Side-chain replacements in a minibinder against a polyamine aminopropyltransferase

The target, a Bacillota polyamine aminopropyltransferase or possibly one domain of it: MGTFHENDLISLYLSELKEIENIKSERQAIQLYIHPVLGKVLVINDEIQHIENYQCIYHEMLVHLPISFIPYPQQALIIGGGSLFSAYELLKYTSITKVVLCDYDPAVISLMEKNYPHVEKVLTDKRFHYINSDAKKYLEVETNQYDIIINDCFNIIKEVSPSGKPLADLLFEKLTHNGICSDIIYRHIFDQETTCATLEKMKAYSNVCFSLVTVPEYPGILHLEVLWGKNDKLKQTARNACNLEQFQSHMFQYYNPTMLPYYLYLPKYLDAVFNK

The starting minibinder, 93 residues long: GLEELAKKLKELGKKGKNASEEDREEALKIALEGMEVASKNLDDAELMAVSFYANLKKMGLSEEDLAEFMEAAHKAVNEGRKVAEAEEAAEKQ

Computed backbone of the complex, before any changes:
């Protein structure tokens, strides 16, 4: 119960875990623990999904980094993200008129509602719309377009739609003029095949940039954040956040929009793969 | 044009919370007119929406007046997006 096997190569041991929820949905095995330092720890199918006290690092980078390139974001789509932290961050923007979350397991949302105070704020916001569906199927029939698309679920190059289209391309097609997609490659050094394949796919897009994210539940391990889309500011060398007035100091626990150019980084060991 | 309207609003915005009711009424009028002008270009509409909202909020406009501005801003950005999309289509012909 204190050891979490993230894959065949690495495990994390957490002492002092106390189980407070244990449910099995039609889709997944879901547990919630409490830890004296990390707060609540959500586990799905034996993998840690987030920790309460530092989830802001992951969710703020996933949402606010890409949105900083979009002066007036109006419509957003989240793929997965049933914890509703990404939706919570998006709804902080007054320009946002619609946030659609497509996730096929309502049991996660129900557990989050029972245990996390941010969930009521998301579920009662009239701008928020939950779609209980397989996102790959939904996206092939959906005609709406979005200024920002947050992938908080699937591997963008391994997942394909029913028609055989890679998820990365499907998401790109759903962008408005100047829209941006965001994704994070978890533990990229332990999954070099997926990382290299993703970087090769990203060469097909005109507008791409990268960042790094590290979180306490993956100590000493880096995640690679990938931004791609129709917004040409992604490829510019000198960048400032476009919507600084909306970034009041109390919006963030981790992200600092005045530091935007310093977040944007592709490690040298990946540079030859992407820029070759 | 748009540059003159933006300058006027910025000057009014410098008053901040010291703005009179007449200043706030003039600022809203300028901001609404500015969004109509800016709607012809997506980049202008986006930048002016952010800048104008910030100045109006700093001046202490009511929630009702800020909502009126936001509705105009949403409309202007949508129109600017349609213009940008039409220009892209014409360039590809």
């Amino acid at each position: 119960m204190g050891t979490f096997h993230e894959n065949d190569l690495i495990s994390l041991y957490l002492s002092e875990l106390k189980e407070i929820e244990n449910i099995k949905s039609e889709r997944q095995a879901i547990q919630l623990y409490i830890h004296p330092v990390l707060g609540k720890v959500l586990v799905i199918n034996d993998e840690i999904q987030h920790i309460e006290n530092y989830q802001c690092i992951y969710h703020e980078m996933l949402v606010h980094l890409p949105i900083s390139f979009i002066p007036y974001p109006q419509q957003a789509l989240i793929i997965g993200g049933g914890s509703l932290f990404s939706a919570y961050e998006l709804l902080k923007y007054t320009s946002i008129t619609k946030v659609v979350l497509c996730d096929y397991d309502p049991a996660v949302i129900s557990l989050m509602e029972k245990n996390y105070p941010h969930v009521e704020k998301v579920l009662t916001d009239k701008r928020f719309h939950y779609i209980n569906s397989d996102a790959k199927k939904y996206l092939e029939v959906e005609t709406n377009q979005y200024d920002i698309i947050i992938n908080d679920c699937f591997n963008i190059i391994k997942e394909v739609s029913p028609s055989g289209k890679p998820l990365a391309d499907l998401l790109f097609e759903k962008l408005t003029h100047n829209g941006i997609c965001s994704d994070i490659i978890y533990r990229h050094i332990f999954d070099q095949e997926t990382t290299c394949a993703t970087l090769e796919k990203m060469k097909a897009y005109s507008n791409v940039c990268f960042s790094l994210v590290t979180v306490p539940e993956y100590p000493g391990i880096l995640h690679l954040e990938v931004l791609w889309g129709k917004n040409d500011k992604l490829k510019q060398t000198a960048r400032n956040a476009c919507n600084l007035e909306q970034f009041q100091s109390h919006m963030f626990q981790y992200y600092n929009p005045t530091m935007l150019p310093y977040y944007l980084y592709l490690p040298k060991y990946l540079d030859a793969v992407f820029n070759k | 044009g748009l540059e003159e309207l933006a300058k006027k609003l910025k000057e009014l915005g410098k008053k901040g919370k010291n703005a009179s009711e007449e200043d706030r009424e003039e600022a809203l009028k300028i901001a609404l007119e500015g969004m109509e002008v800016a709607s012809k270009n997506l980049d202008d509409a986006e930048l002016m929406a952010v800048s104008f909202y910030a100045n109006l909020k700093k001046m202490g406009l009511s929630e009702e007046d800020l909502a009126e501005f936001m509705e105009a801003a949403h409309k202007a950005v949508n129109e600017g997006r349609k213009v940008a999309e039409a220009e892209e289509a014409a360039e590809k012909q």

The site was mostly target loops, around Pro71, Tyr72 and Gln74, Thr94 to Thr97, Asp147, and Thr176 to Asn178, with Glu245 contributed by a helix. The binder lay across it with its third and fourth helices. All structures and binding effects here were model predictions, and experiments might show something different.

1. The first variant combined K57R in helix 3 with N78S in helix 4. Binder Lys57 had no lasting contact with the target, and Asn78 only grazed target Gln74. The predicted interaction lost strength against the starting design, which remained the working design. Arg57 and Ser78 behaved much like their predecessors, and binder His74 even gained a backbone hydrogen bond with target Gln74, so the contacts did not explain the decline.

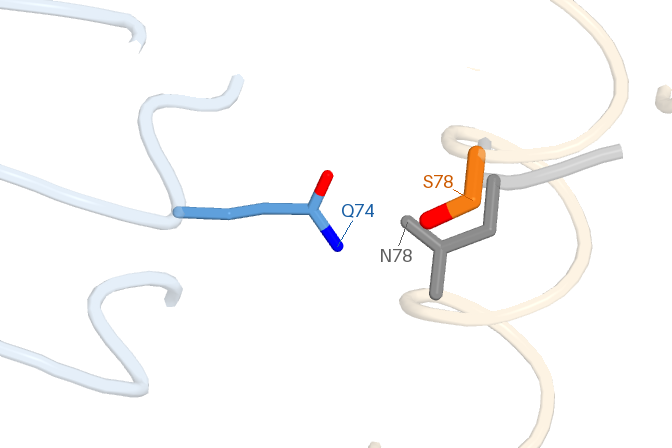
N78S beside target Gln74, with the old side chain in gray, the new one in orange and the target in blue. Only one of the repeated predictions is pictured each time, with dashes for its possible hydrogen bonds; only those that persist from model to model count as bonds in the text.

2. Next came A54L, M70V, R81S and A84G. Binder Ala54 had rested against target Glu245, Met70 against Tyr72 and Thr94, and Ala84 against His177, while Arg81 hydrogen-bonded to target Gln74, paired with Asp147 and touched Thr176. Together the replacements brought a large decline in predicted binding and were dropped. The binder could not be placed reliably. Serine was probably too short to replace the arginine's polar contacts, though any of the four changes could have contributed.

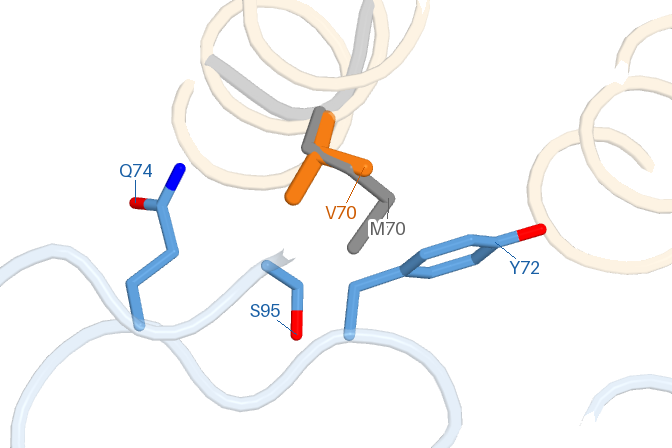
M70V with target Tyr72, Gln74 and Ser95, the old binder laid onto the new pose.

3. This variant carried A54S, M70Q, E79K and R81K. Binder Ala54 had touched target Glu245, Met70 lay against Tyr72 and Thr94, Arg81 engaged Gln74, Asp147 and Thr176, and Glu79 had no regular partner. The result was predicted to be a better binder and became the working design. Gln70 hydrogen-bonded to the backbone of target Thr94, Lys81 preserved the hydrogen bond and salt bridge, and binder His74 added a backbone bond with target Gln74. Ser54 only brushed the target, and Lys79 stayed free. An amide able to satisfy exposed loop backbone was a plausible advantage over methionine, but its effect was not isolated.

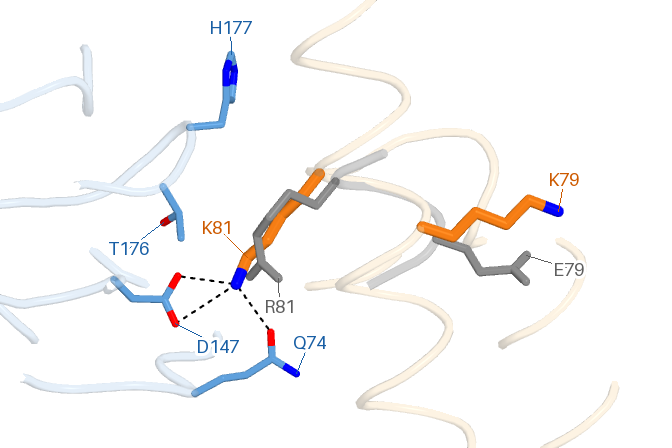
R81K and E79K, shown with target Gln74, Asp147, Thr176 and His177.

4. E46Q and E88D altered two binder glutamates: Glu46 in helix 3 had leaned on target Pro71 and Tyr72, and Glu88 in helix 4 had hydrogen-bonded to target His177. Interaction was predicted to be strongly favoured, and both replacements joined the working design. Gln46 hydrogen-bonded to the target's Pro71 backbone and to Asn178, while the shorter Asp88 still reached His177. Binder Asp43 also gained a bond to target Asn178, and Val50 and Ala73 settled against target Pro71 and Tyr72, respectively. Glutamine can donate a hydrogen bond to a backbone carbonyl, as charged glutamate cannot, which may have seated helix 3 better, although Asp88 could have shared the credit.

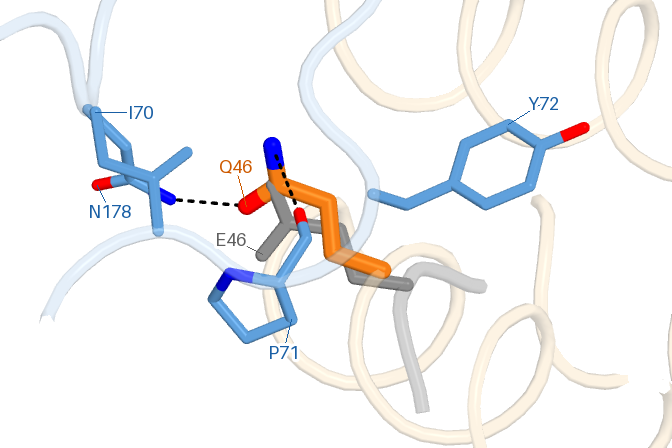
E46Q with target Ile70, Pro71, Tyr72 and Asn178.

5. Q46M, K81H, E85Y and D88A followed. Binder Gln46 had bonded to target Pro71 and Asn178, Lys81 to Gln74 and Asp147, and Asp88 to His177, whereas Glu85 was unengaged. The modelled interaction was far weaker than that of the working design, which was kept. No dependable binding geometry emerged. Methionine and alanine lack the polar groups they replaced, and histidine is shorter than lysine and usually neutral, so several anchors probably went at once.

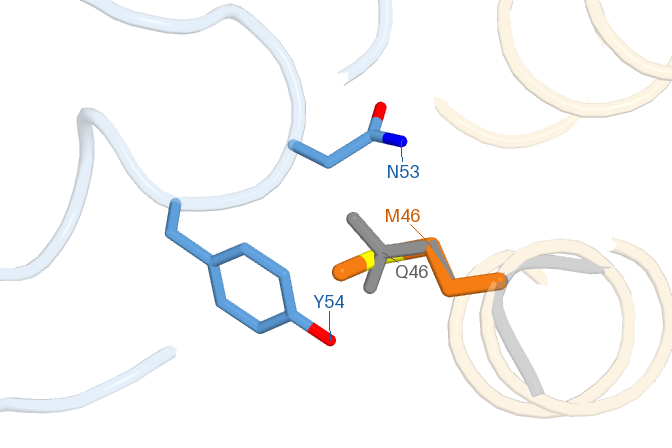
Q46M with target Asn53 and Tyr54, the old binder laid onto the new pose.

6. S54M was paired with K81R. Binder Ser54 by now sat against target Glu245, and Lys81 contacted target Gln74, Asp147 and Thr176. The pair produced a decline in predicted binding and was not retained. Both new side chains kept the same partners; elsewhere, binder Gln46 touched target Tyr72 and Asp43 lost its bond to target Asn178. The extra bulk may have shifted the binder, but the local contacts offered no clear cause.

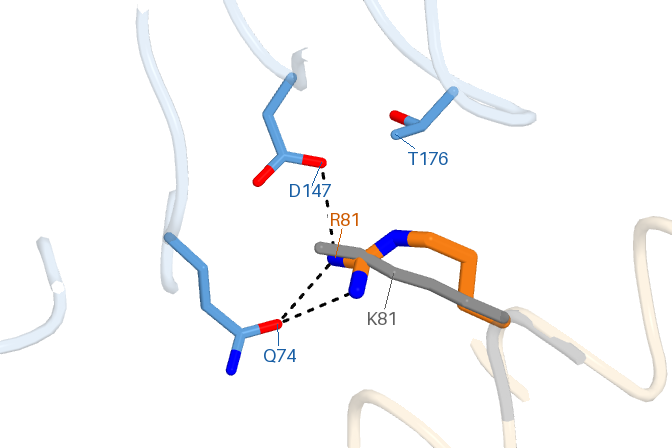
K81R with target Gln74, Asp147 and Thr176.

7. N78H and D88N both fell in helix 4, where Asn78 had skimmed target Gln74 and Asp88 had hydrogen-bonded to target His177. The variant was predicted to be a much poorer binder and was set aside. His78 remained marginal, and Asn88 made only glancing contact with His177. A neutral amide can still hydrogen-bond but may hold a histidine less firmly than a carboxylate does; a cost from His78 could not be excluded.

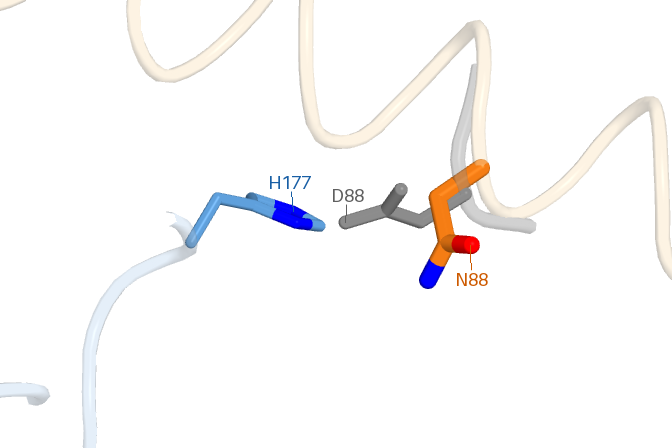
D88N with target His177.

8. The next replacements were L42Q, S51K, A73V and A84N. Binder Leu42 had covered target His177 and Asn178, Ser51 had just reached Glu245, and Ala73 and Ala84 lay against target Tyr72 and His177, respectively. Interaction was computed to be strongly disfavoured, so the working design stood. The binder's position was uncertain. Alanine lets a helix approach an aromatic ring closely, so larger residues may have crowded those rings, and losing the leucine may have added to the cost.

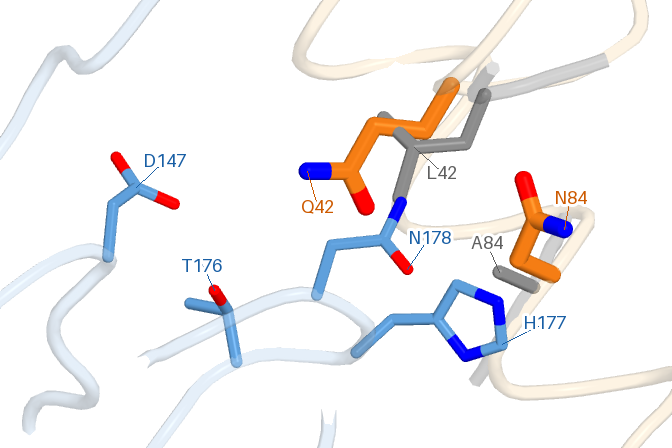
L42Q and A84N with target Asp147, Thr176, His177 and Asn178.

9. Helix 3 received Q46V, L47Q, S54N and K57H. Its Gln46 had bonded to target Pro71 and Asn178, Leu47 rested on Pro71, Ser54 met Glu245, and Lys57 grazed Gln248. The predicted interaction lost a great deal of strength, and nothing was carried forward. Val46 touched target Pro71 and Tyr72 without hydrogen bonding, while Gln47 and His57 were disengaged. Binder Leu42, Asp43 and Val50 lost their respective contacts with target His177, Asn178 and Pro71. New bonds from Asn54 to the target's Glu245 backbone and from Asn78 to target Gln74 apparently could not offset this loosening.

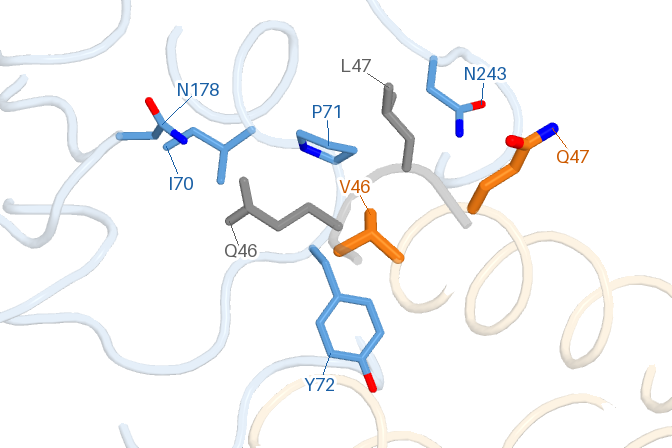
Q46V and L47Q with target Ile70, Pro71, Tyr72, Asn178 and Asn243.

10. L42H, A49W, V50N and K81H came together. Binder Leu42 had contacted target His177 and Asn178, Ala49 faced Tyr72, Val50 nestled among Pro71, Tyr72, Glu245 and Gln246, and Lys81 bonded to Gln74 and Asp147. Predicted binding fell steeply, and the variant was discarded. There was no trustworthy complex to inspect. Tryptophan probably overfilled the alanine's space, and asparagine would have put a polar group into a snug contact, but neither could be singled out.

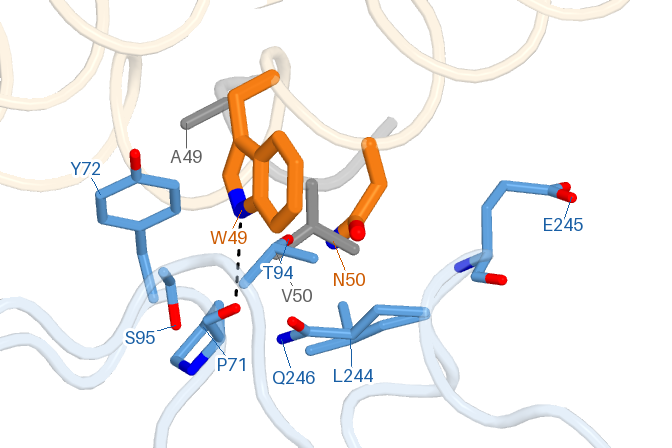
V50N and A49W with target residues including Pro71, Tyr72, Glu245 and Gln246.

11. Another variant introduced L42M, A49L, V50I and E85D. Binder Leu42 had lain over target His177 and Asn178, Ala49 and Val50 both met Tyr72, and Glu85 had no stable partner. It was expected to bind far more poorly than the working design, which stayed unchanged. Its placement was unresolved. Since each replacement preserved its chemical class, size or shape was the likelier problem, perhaps near target Tyr72.

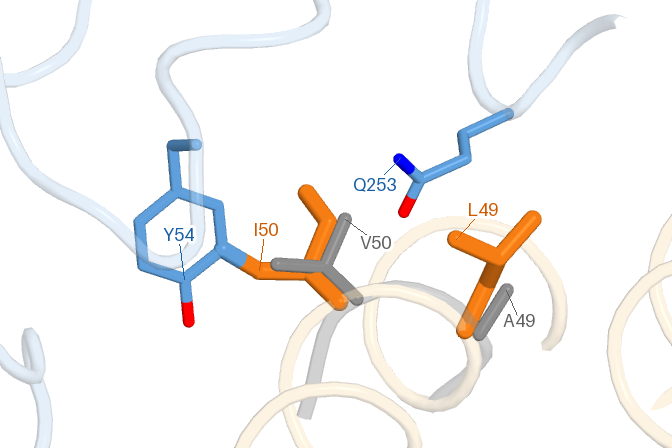
V50I and A49L with target Tyr54 and Gln253, the old binder laid onto the new pose.

12. S54T and K81L changed the binder serine beside target Glu245 and the lysine that engaged target Gln74, Asp147 and Thr176. Interaction was heavily disfavoured in the prediction, and neither was kept. Thr54 and Leu81 made only faint contacts. The lysine's salt bridge and hydrogen bond disappeared, as did binder Asp43's bond to target Asn178 and binder His74's backbone bond with target Gln74. Leaving target Asp147 without its positive partner was the most plausible cause, though Thr54 may have contributed.

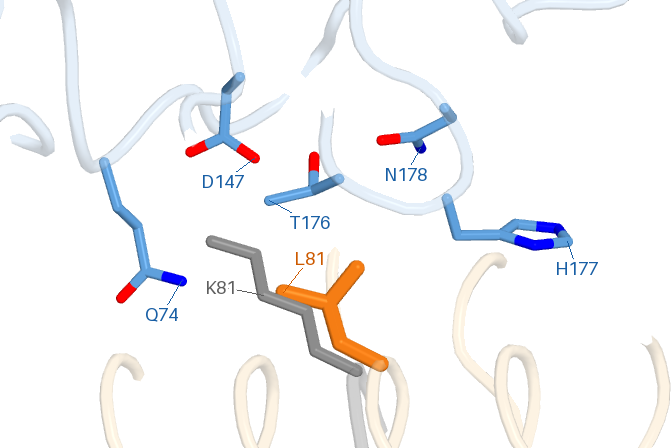
K81L with target Gln74, Asp147, Thr176, His177 and Asn178.

13. Y53Q accompanied A73W. Binder Tyr53 had scarcely reached target Thr94, while Ala73 sat against target Tyr72. The computed interaction weakened greatly, leaving the working design in place. No convincing arrangement of the two proteins was found. As with valine earlier, lack of room at position 73 was a reasonable inference, although neither replacement was made alone.

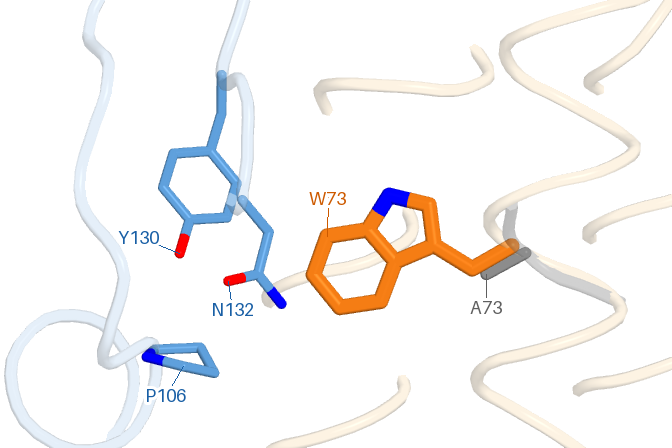
A73W with target Pro106, Tyr130 and Asn132, the old binder laid onto the new pose.

14. This variant held L47H, K57R, Q70E and D88N. Binder Leu47 had touched target Pro71, Lys57 brushed Gln248, Gln70 bonded to Tyr72 and the Thr94 backbone, and Asp88 bonded to His177. The changes gave a sharp decline in predicted binding and were dropped. His47 kept its contact, Arg57 was free, and Asn88 this time retained the hydrogen bond, but Glu70 hardly met its former partners. Binder Asp43 lost its bond to target Asn178, and Gln46 and His74 lost their backbone bonds with target Pro71 and Gln74. A carboxylate at 70 probably could not replace the amide as a donor, and the lost charge at 88 may also have mattered.

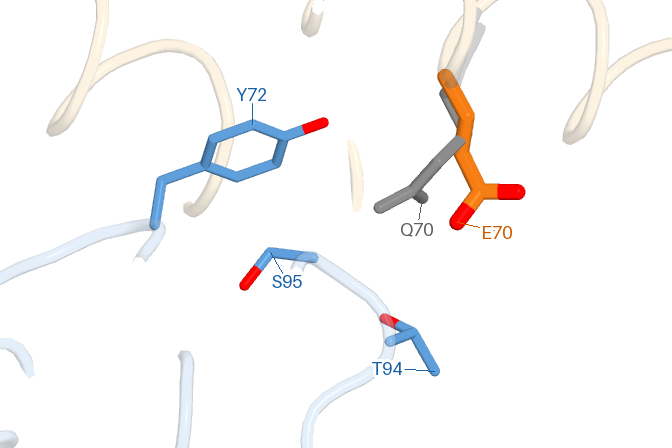
Q70E with target Tyr72, Thr94 and Ser95.

15. D43N and A49M were made in helix 3, where Asp43 had hydrogen-bonded to target Asn178 and Ala49 had abutted target Tyr72. The variant was predicted to be a far poorer binder and was not adopted. Its contacts were too uncertain to read. Crowding by methionine would fit the results with tryptophan and leucine at 49, though the effect of Asn43 could not be separated.

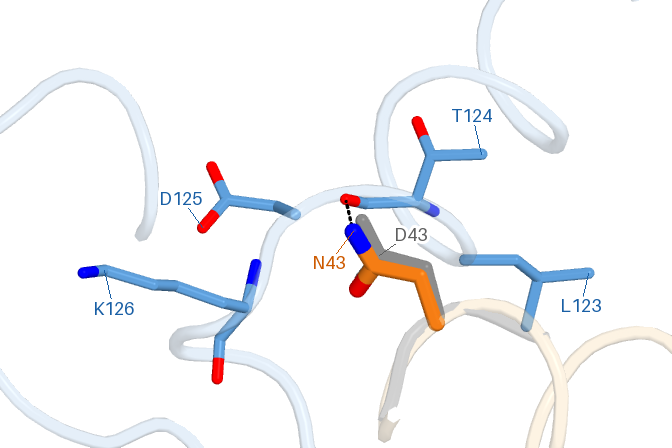
D43N with target Leu123, Thr124, Asp125 and Lys126, the old binder laid onto the new pose.

The best design overall was variant 4, which carried E46Q, A54S, M70Q, E79K, R81K and E88D and was predicted to bind far better than the start, with a confidently modelled interface.

Its sequence: GLEELAKKLKELGKKGKNASEEDREEALKIALEGMEVASKNLDDAQLMAVSFYSNLKKMGLSEEDLAEFQEAAHKAVNKGKKVAEAEDAAEKQ

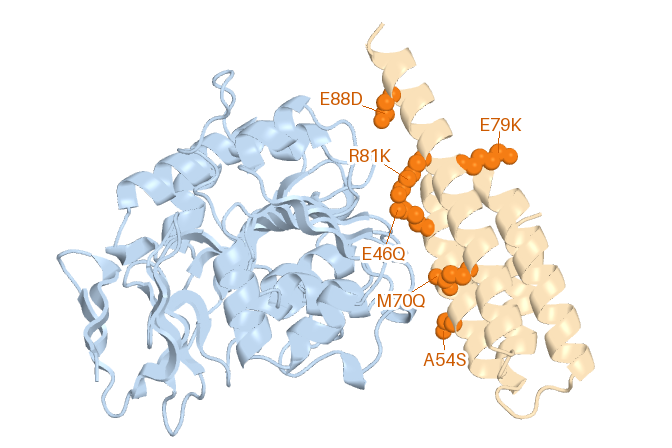
The whole final complex, with the target pale blue, the binder pale orange and the side chains that differ from the start as orange spheres.

The predictions favoured a close nonpolar fit around target Pro71 and Tyr72, supplied by binder Leu47, Val50 and Val77 and by small alanines at 49 and 73, with binder His74 adding both packing and hydrogen bonds. Around that centre they favoured glutamines at 46 and 70 to bond with target loop backbone, and a positive side chain at 81, lysine in the best design, for target Asp147 and Gln74. At target His177 and Asn178, the preferred design offered packing from Leu42 and Ala84 and carboxylates from Asp43 and Asp88. The predictions argued against added bulk at 49 or 73, acidic residues at 46 or 70, and loss of charge at 81 or 88. Because every variant changed several residues, each of these preferences remained an inference.